# Nanobody swaps against a HicB family antitoxin

The target was a type II toxin-antitoxin system HicB family antitoxin.

Target sequence: MKLTVDIHKGEKFFIARVPELGVTTQGKTRQEAKKNLKEAVQLHLESMVEYMIEKGNVKFSNNRVISLSK

Starting nanobody, numbered sequentially along the chain: DVQLVESGGGLVQAGGSLRLSCAASGFTFSDSRMYWGRQAPGKGREWVSGIRGDGSPIAYASSVKGRFTISRDNAKNTLYLQMNNLKPEDTALYYCVKPKLDDDDDSDEFRYFDYWGQGTQVTVSS

A model of the two together, with the target as the first chain:
């Protein structure tokens, strides 16, 4: 599954976002903002899996296919 | 390369217990969440439980809560599932699962996918 990363500079901080998940973070540098975004996205995906485990709405990602978009 | 090798499955009577193990290599085990998944005959795969890198449990499927306990030993790079009071509906191929979120360095993309082991069979007879 591919997730879009959108990073731009605001007034004081770089703003980083994954639109598909509605996750937004910031950082003093572009690299910091992207690192914070990766951590936030990891937590978001973990919360989704936790929800699916508890509610029984489990659909496994059988993602063994490497994306060729690059 | 990420490798996940499950063991400890077998044939057991209903009400019995089994402990599954998963030997992990190819990544920093203590930094990664780990999951157990299973696939019963003729059914899709389902999540069973998850655990954080620090050893705190994330969740249990309602069908196994109170009967199964997820744990890990980060010194041995090993994930465990203690299964007690086994029922015939627990019959399945059990998988160790490692999620991964990759950076894409040239177009600012993340890629999400799961590594799955080969599985260990658990068969619970009535």

Every structure and binding outcome here was computed, and none was measured.

## The CDR loops and the target's helices

The first design swapped Arg33 to Leu in CDR1, Ala59 to Asp in CDR2, and Asp104 to Glu and Asp108 to Thr in CDR3. Arg33 had formed a salt bridge with target Glu46, Ala59 had rested on target Ile53 and Glu54, and Asp104 had grazed target Lys34. Asp108 had paired its backbone with target Val5 and its charge with target Arg30. The design ranked far worse than the starting template and had no reliable pose. Lost salt bridges, or a new acid beside target Glu54, may have been responsible.

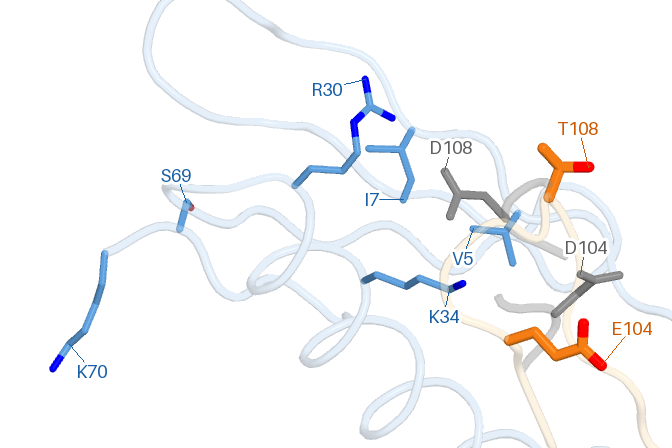
Asp108 to Thr and Asp104 to Glu near target Val5, Arg30 and Lys34, with old side chains gray, new ones orange and target residues blue. These views use one predicted model apiece and draw its polar contacts as dashes; the discussion ignores those that don't recur across predictions.

In CDR3, Leu101 lay against target Lys38, Val41 and Gln42. Swapping Leu101 to Val was strongly disfavored by the calculation, which could not place the binder with confidence. In this version of the loop, the shorter side chain may have reached the helix poorly.

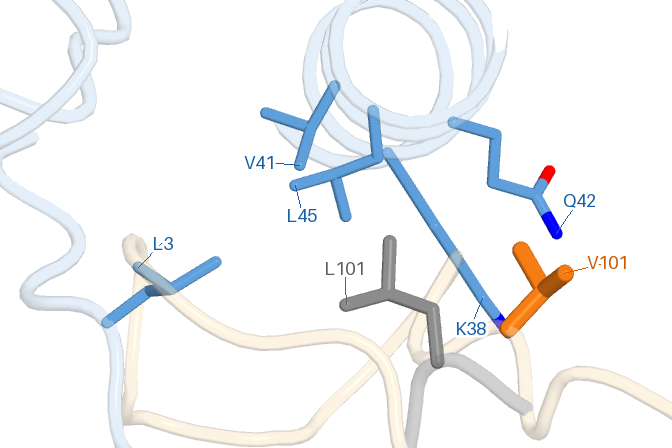
Leu101 to Val beside target Lys38, Val41 and Gln42.

The next design combined Ala59 to Ser, Leu101 to Phe, Tyr112 to Thr and Phe113 to Leu. Ala59 and Leu101 had the helix contacts already described, while Phe113 had no lasting partner. Tyr112 made a backbone hydrogen bond with target Met1 and lay against that residue and target Leu45. This was a much poorer predicted binder, again without a dependable pose. Crowding at 101 and lost aromatic surface at 112 were both plausible causes.

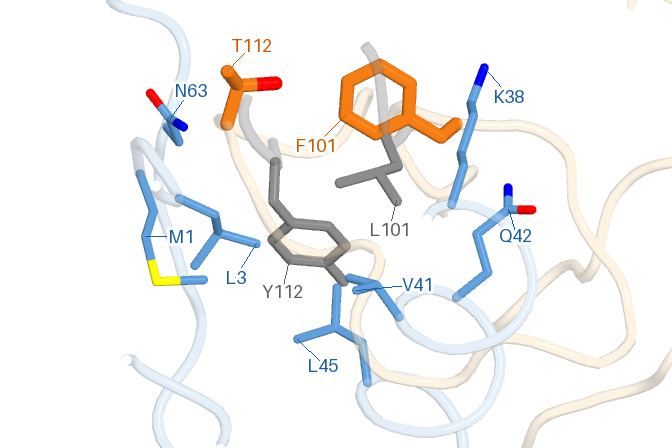
Leu101 to Phe and Tyr112 to Thr near target Met1, Val41, Gln42 and Leu45.

## CDR3 along the target's helix and chain ends

Asp114 in CDR3 had no persistent contact with the target. With Asp114 to Ile, the design ranked better and became the template. Ile114 settled against target Ile66, Tyr112 also reached that residue, and binder Asp103 gained a salt bridge with target Lys38. A nonpolar side chain probably suited this hydrophobic part of the target's C-terminal loop better than an acid.

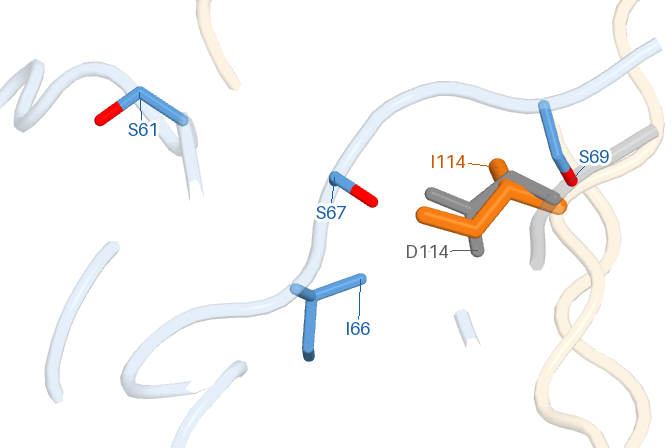
Asp114 to Ile beside target Ile66, Ser67 and Ser69.

Leu101 to Val was then tested on the new template, where the leucine touched target Val41 and Gln42. By the model, the design was far less likely to bind, and its placement was uncertain. Ile114 evidently did not compensate for the change.

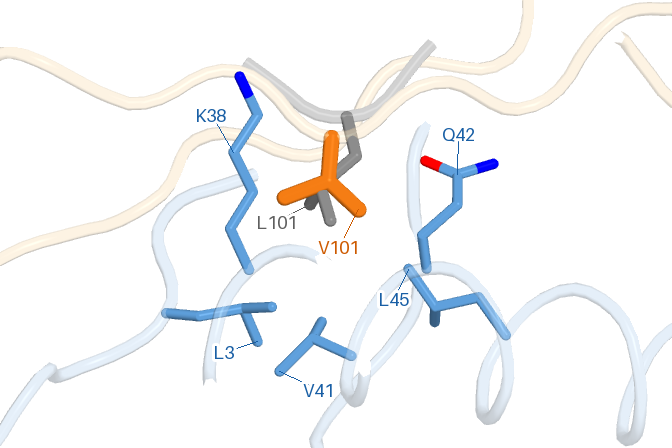
Leu101 to Val near target Val41, Gln42 and Leu45.

Another design swapped Tyr112 to Val, removing a ring that touched target Met1, Leu45 and Ile66. It was predicted to bind more weakly. Val112 kept the backbone bond to target Met1, but the binder shifted and the side chain met target Leu3, Met48 and Met52 instead. Binder Arg33 and Arg45 gained hydrogen bonds to the target backbone, while Tyr35 left target Ile53 and Ile58 left target Glu50. Valine was probably too small to hold the original arrangement.

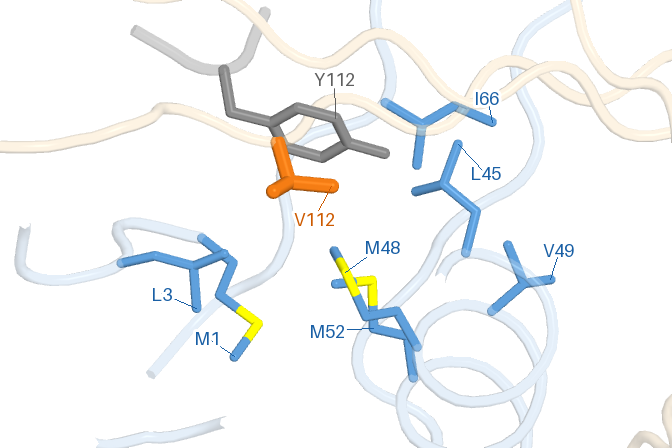
Tyr112 to Val among target Met1, Leu3, Leu45, Met48 and Met52.

Leu101 to Trp put a large ring in place of the leucine against target Val41 and Gln42. The design ranked far worse and yielded no trustworthy pose. The indole was probably too bulky for a site so close to the helix.

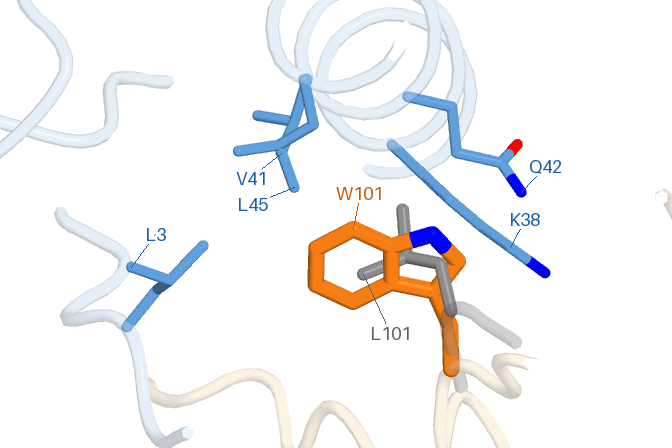
Leu101 to Trp near target Lys38, Val41 and Gln42.

Gly50 to Asp in CDR2 was combined with Phe110 to Gln, Tyr112 to Lys and Tyr115 to Phe. Gly50 had only brushed target Ile53, and Tyr115 target Lys70, while Tyr112 lay among target Met1, Leu45 and Ile66. Phe110 paired its backbone with target Leu3 and sat in a pocket formed by target Leu3, Val5, Val18, Lys34, Leu37, Lys38 and Val41. The calculation strongly disfavored this design and found no convincing pose. Polar side chains at largely hydrophobic sites were a likely cause, though no swap was isolated.

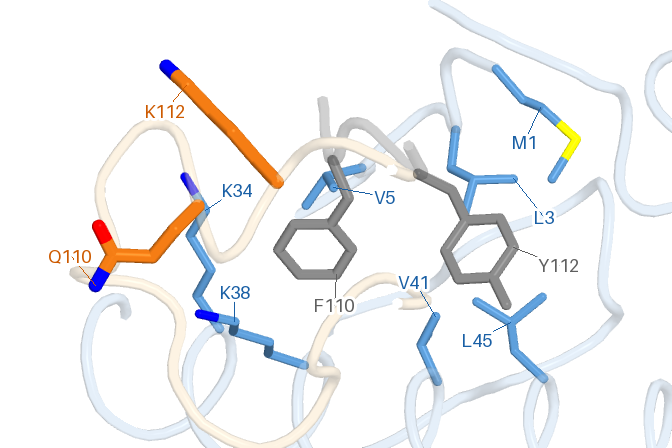
Phe110 to Gln and Tyr112 to Lys near target Met1, Leu3, Val5, Val41 and Leu45.

Phe110 to Ile, on its own, replaced the ring in that pocket with a smaller hydrophobic group. The result was a far poorer predicted binder that could not be docked with confidence. This suggested that the pocket needed the size or flat shape of the ring as well as its hydrophobicity.

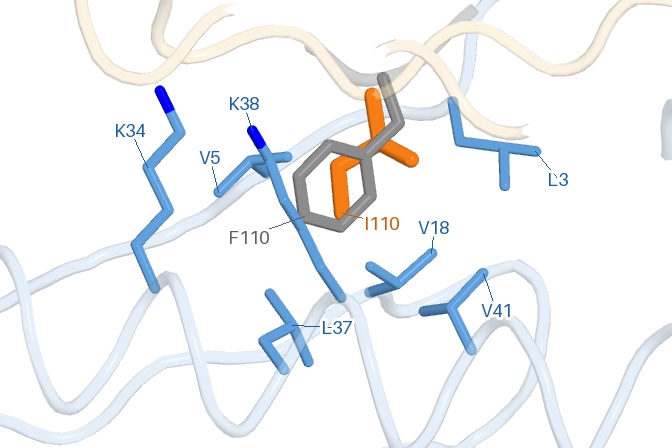
Phe110 to Ile among target Leu3, Val5, Val18, Leu37 and Val41.

Phe113 had only a glancing contact with target Ser69. Swapping Phe113 to Val made the design more likely to bind, by the model, and it became the template. Val113 lightly touched target Arg64 and Val65, and the salt bridge of binder Asp103 moved from target Lys38 to Lys34. These contacts did not clearly explain the gain.

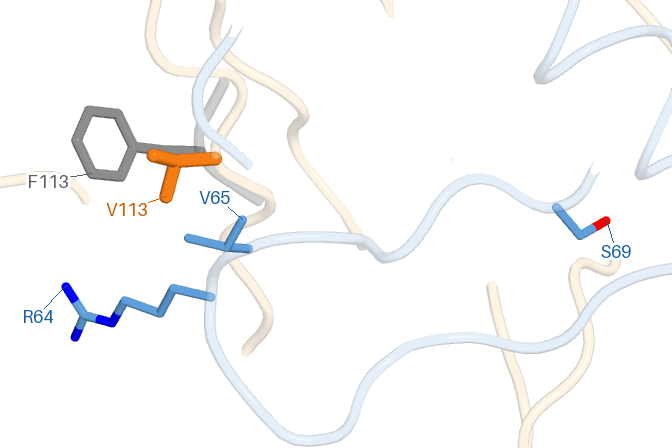
Phe113 to Val near target Arg64, Val65 and Ser69.

## The helix face and its periphery

The following design carried Arg33 to Asn, Pro99 to Leu, Leu101 to Val and Asp102 to Phe. Arg33 had been paired with target Glu46 and Leu101 had touched target Val41 and Gln42, while Pro99 and Asp102 had no stable partners. The design was predicted to bind more tightly, and all four swaps entered the template.

Asn33 and the unchanged Tyr35 both hydrogen-bonded to target Glu46. Leu99 lay against target Leu45, and Val101 against target Lys38, Val41 and Gln42. Both made backbone hydrogen bonds to that glutamine, while Phe102 found no lasting contact. Removing the proline may have let the loop settle so that valine, twice disfavored alone, could fit. No single swap could be credited.

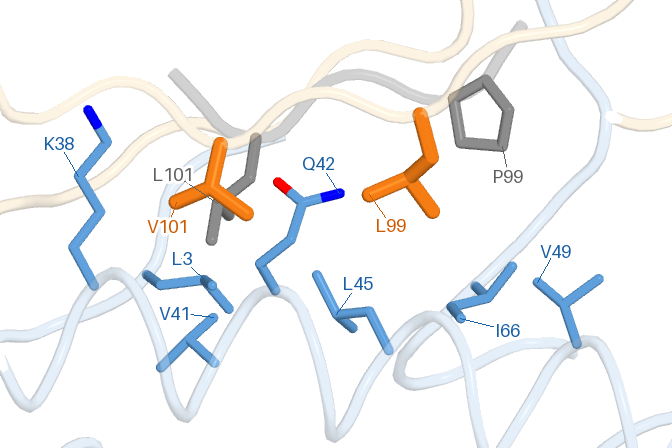
Leu101 to Val and Pro99 to Leu along target Lys38, Val41, Gln42 and Leu45.

Leu99 to Met came with Asp103 to Glu, Asp105 to Val and Ser107 to Lys. Leu99 had engaged target Gln42 and Leu45. The others all faced target Lys34: Asp103 through a salt bridge, Asp105 through a faint contact and Ser107 through a backbone hydrogen bond. This design ranked far worse. Met99 extended to target Glu46 and Val49, and Glu103 and Lys107 kept the bonds to target Lys34, but Tyr35 lost its hydrogen bond to target Glu46. That loss, or a less acidic loop beside the target's lysines, may have contributed.

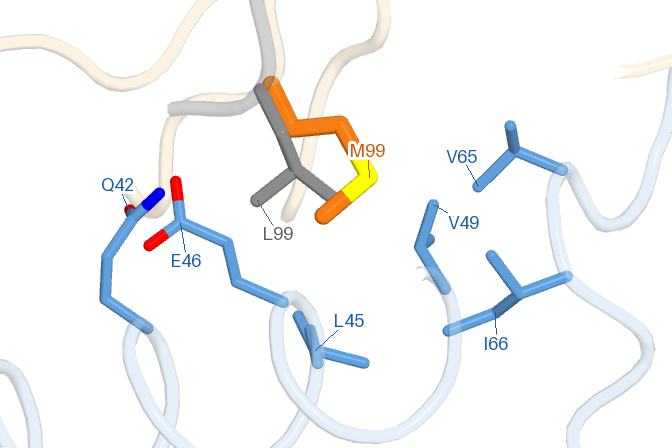
Leu99 to Met near target Gln42, Leu45, Glu46 and Val49.

Ser56 in CDR2 made no sustained contact with the target. Swapping Ser56 to Asp left the ranking essentially unchanged, and the template was kept. Asp56 also stayed clear of the target, which probably explained the lack of effect.

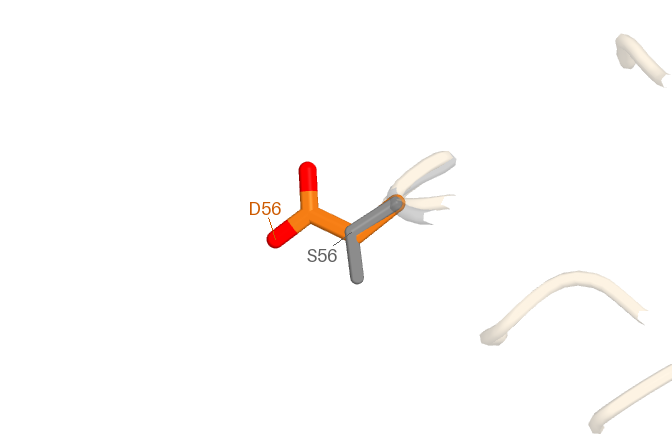
Ser56 to Asp, with no target residue close enough to be drawn.

## The strand pairing and the CDR1 contacts

Tyr112 now lay against target Met1, Leu3, Leu45 and Val65, with hydrogen bonds to the backbones of target Met1 and Val65. Tyr112 to Asp gave a poorer predicted binder. Asp112 still bonded to target Met1 and touched target Leu45, but no longer reached target Leu3 or Val65. Binder Leu99 also left target Leu45, and Tyr35 lost its bond to target Glu46. Like valine, aspartate seemed too short to span this hydrophobic patch.

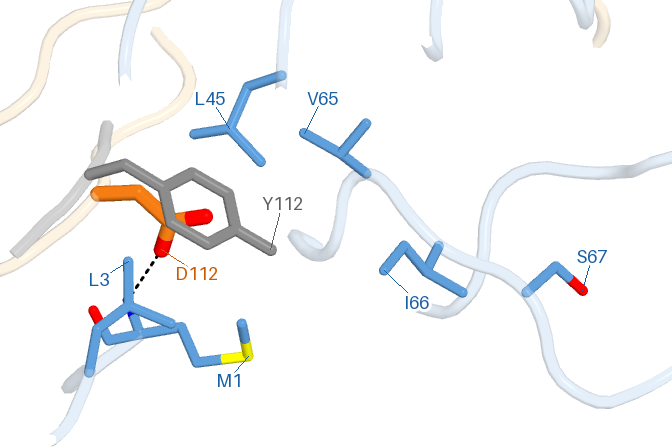
Tyr112 to Asp near target Met1, Leu3, Leu45 and Val65.

Phe110 to Ile was revisited on this template, where the ring touched target Val5, Val18, Lys34, Leu37, Lys38 and Val41. The design ranked worse, though this time it had a pose. Ile110 kept the backbone bond to target Leu3, but within the pocket it reached only target Val5 and Leu37. Binder Asp108 lost its backbone pairing with target Val5, and Asp103 its salt bridge with target Lys34. An underfilled pocket had apparently loosened the surrounding loop.

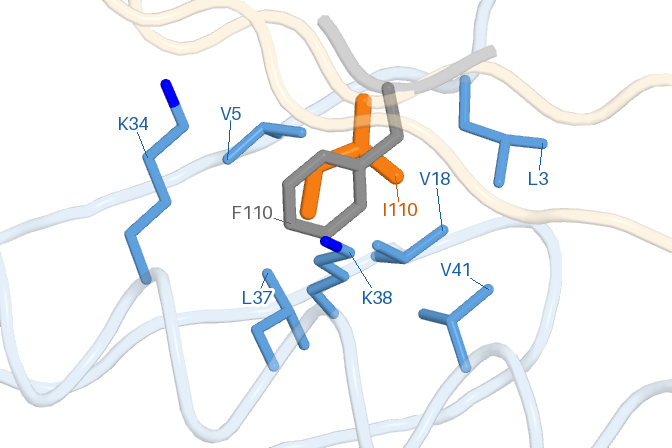
Phe110 to Ile beside target Val5, Val18, Leu37 and Val41.

Gly50 to Pro and Ile58 to Tyr in CDR2 were joined by Ser107 to Phe and Arg111 to Met in CDR3. Gly50 had grazed target Ile53, Ile58 had rested on target Glu50, Ser107 had bonded to target Lys34, and Arg111 had skimmed target Met1 and Lys2. By the model, the design was much less likely to bind. Pro50 met target Glu50 and Ile53, Met111 met target Lys2 and Phe107 kept the backbone bond, but Tyr58 hardly reached target Glu50. Tyr35 again lost its bond to target Glu46. Proline may have strained the binder's backbone, although the contacts did not single out a cause.

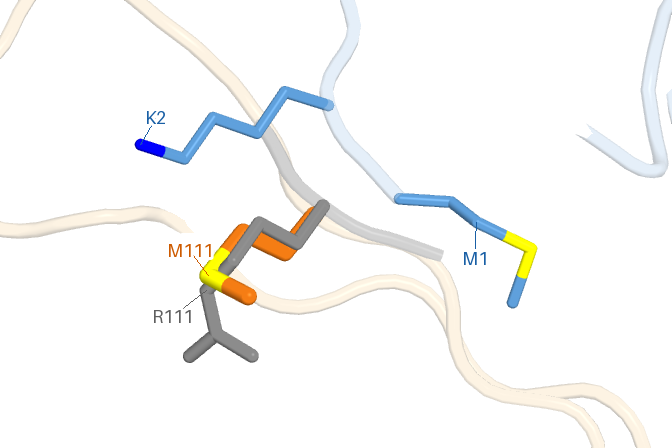
Arg111 to Met beside target Met1 and Lys2.

Tyr35 in CDR1 hydrogen-bonded to target Glu46 and covered target Val49 and Ile53. With Tyr35 to Thr, the design was predicted to bind far more weakly. Thr35 made no lasting contact and the binder shifted: Trp47 left target Val49, Ile58 left target Glu50 and Ala59 left target Ile53. The tyrosine probably anchored this side of the binder on the helix.

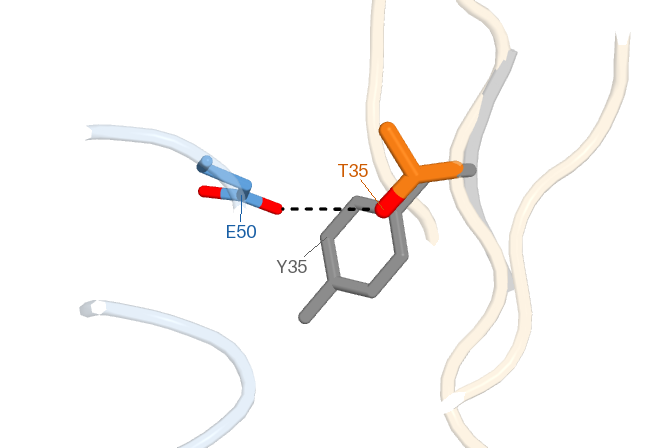
Tyr35 to Thr with target Glu50, the old binder laid onto the new pose.

Asn33 to Ala was combined with Leu99 to Glu, Lys100 to Arg and Ile114 to Met. Asn33 had bonded to target Glu46, and Leu99 had engaged target Gln42 and Leu45. Lys100 had brushed target Gln42, and Ile114 target Ile66 and Leu68. The calculation disfavored the design. Met114 lay against target Ile66, but Ala33 and Glu99 made only faint contacts and Arg100 none that lasted. The hydrogen bonds to target Gln42 and Glu46 disappeared. An acid at 99 was probably ill suited to target Leu45 and Glu46, though its effect was not isolated.

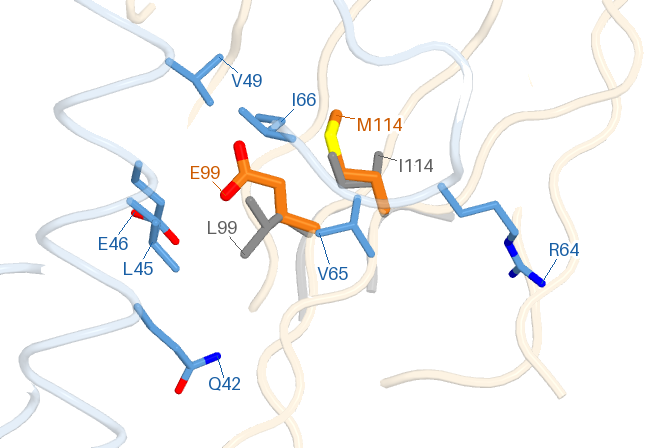
Leu99 to Glu and Ile114 to Met near target Gln42, Leu45, Glu46 and Ile66.

A further design made the swaps Tyr35 to Phe, Glu109 to Ile, Phe110 to Val and Arg111 to Ile. Tyr35 had bonded to target Glu46 and Phe110 had filled its pocket, while Glu109 and Arg111 only skimmed the target around its N-terminal strand. The design ranked far worse, with no credible pose. Losing the tyrosine hydroxyl and the pocket-filling ring could each have contributed.

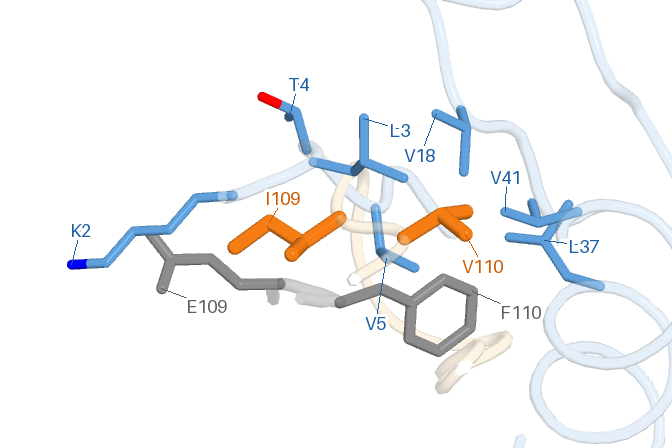
Phe110 to Val and Glu109 to Ile near target Lys2, Leu3, Val5, Val18 and Leu37.

## The interface as a whole

The best design carried Arg33 to Asn, Pro99 to Leu, Leu101 to Val, Asp102 to Phe, Phe113 to Val and Asp114 to Ile. It ranked far better than the start, and its predicted interface was moderately confident.

Final sequence: DVQLVESGGGLVQAGGSLRLSCAASGFTFSDSNMYWGRQAPGKGREWVSGIRGDGSPIAYASSVKGRFTISRDNAKNTLYLQMNNLKPEDTALYYCVKLKVFDDDDSDEFRYVIYWGQGTQVTVSS

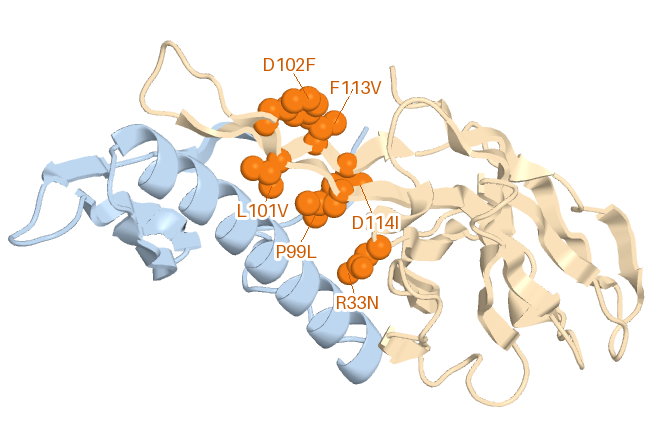
The final complex, with the target pale blue, the binder pale orange and side chains that differ from the start as orange spheres.

The predictions favored a CDR3 whose backbone paired with target Met1, Leu3 and Val5 through binder positions 112, 110 and 108. Large aromatics carried the interface: Phe110 in the pocket between strand and helix, Tyr112 across target Met1, Leu45 and Val65, and Tyr35 over target Val49 and Ile53 with a hydrogen bond to target Glu46. Every design that replaced one of these ranked worse.

Around them, the calculation favored a nonpolar residue at 114 and valine over phenylalanine at 113. Asn33, Leu99 and Val101 were favored as part of a group that engaged target Gln42, Leu45 and Glu46. The best design also kept acids at 103 and 108, facing target Lys34 and Arg30. The predictions argued against smaller side chains at 35, 110 or 112, an acid at 112, a bulky ring at 101, and valine at 101 without its accompanying swaps.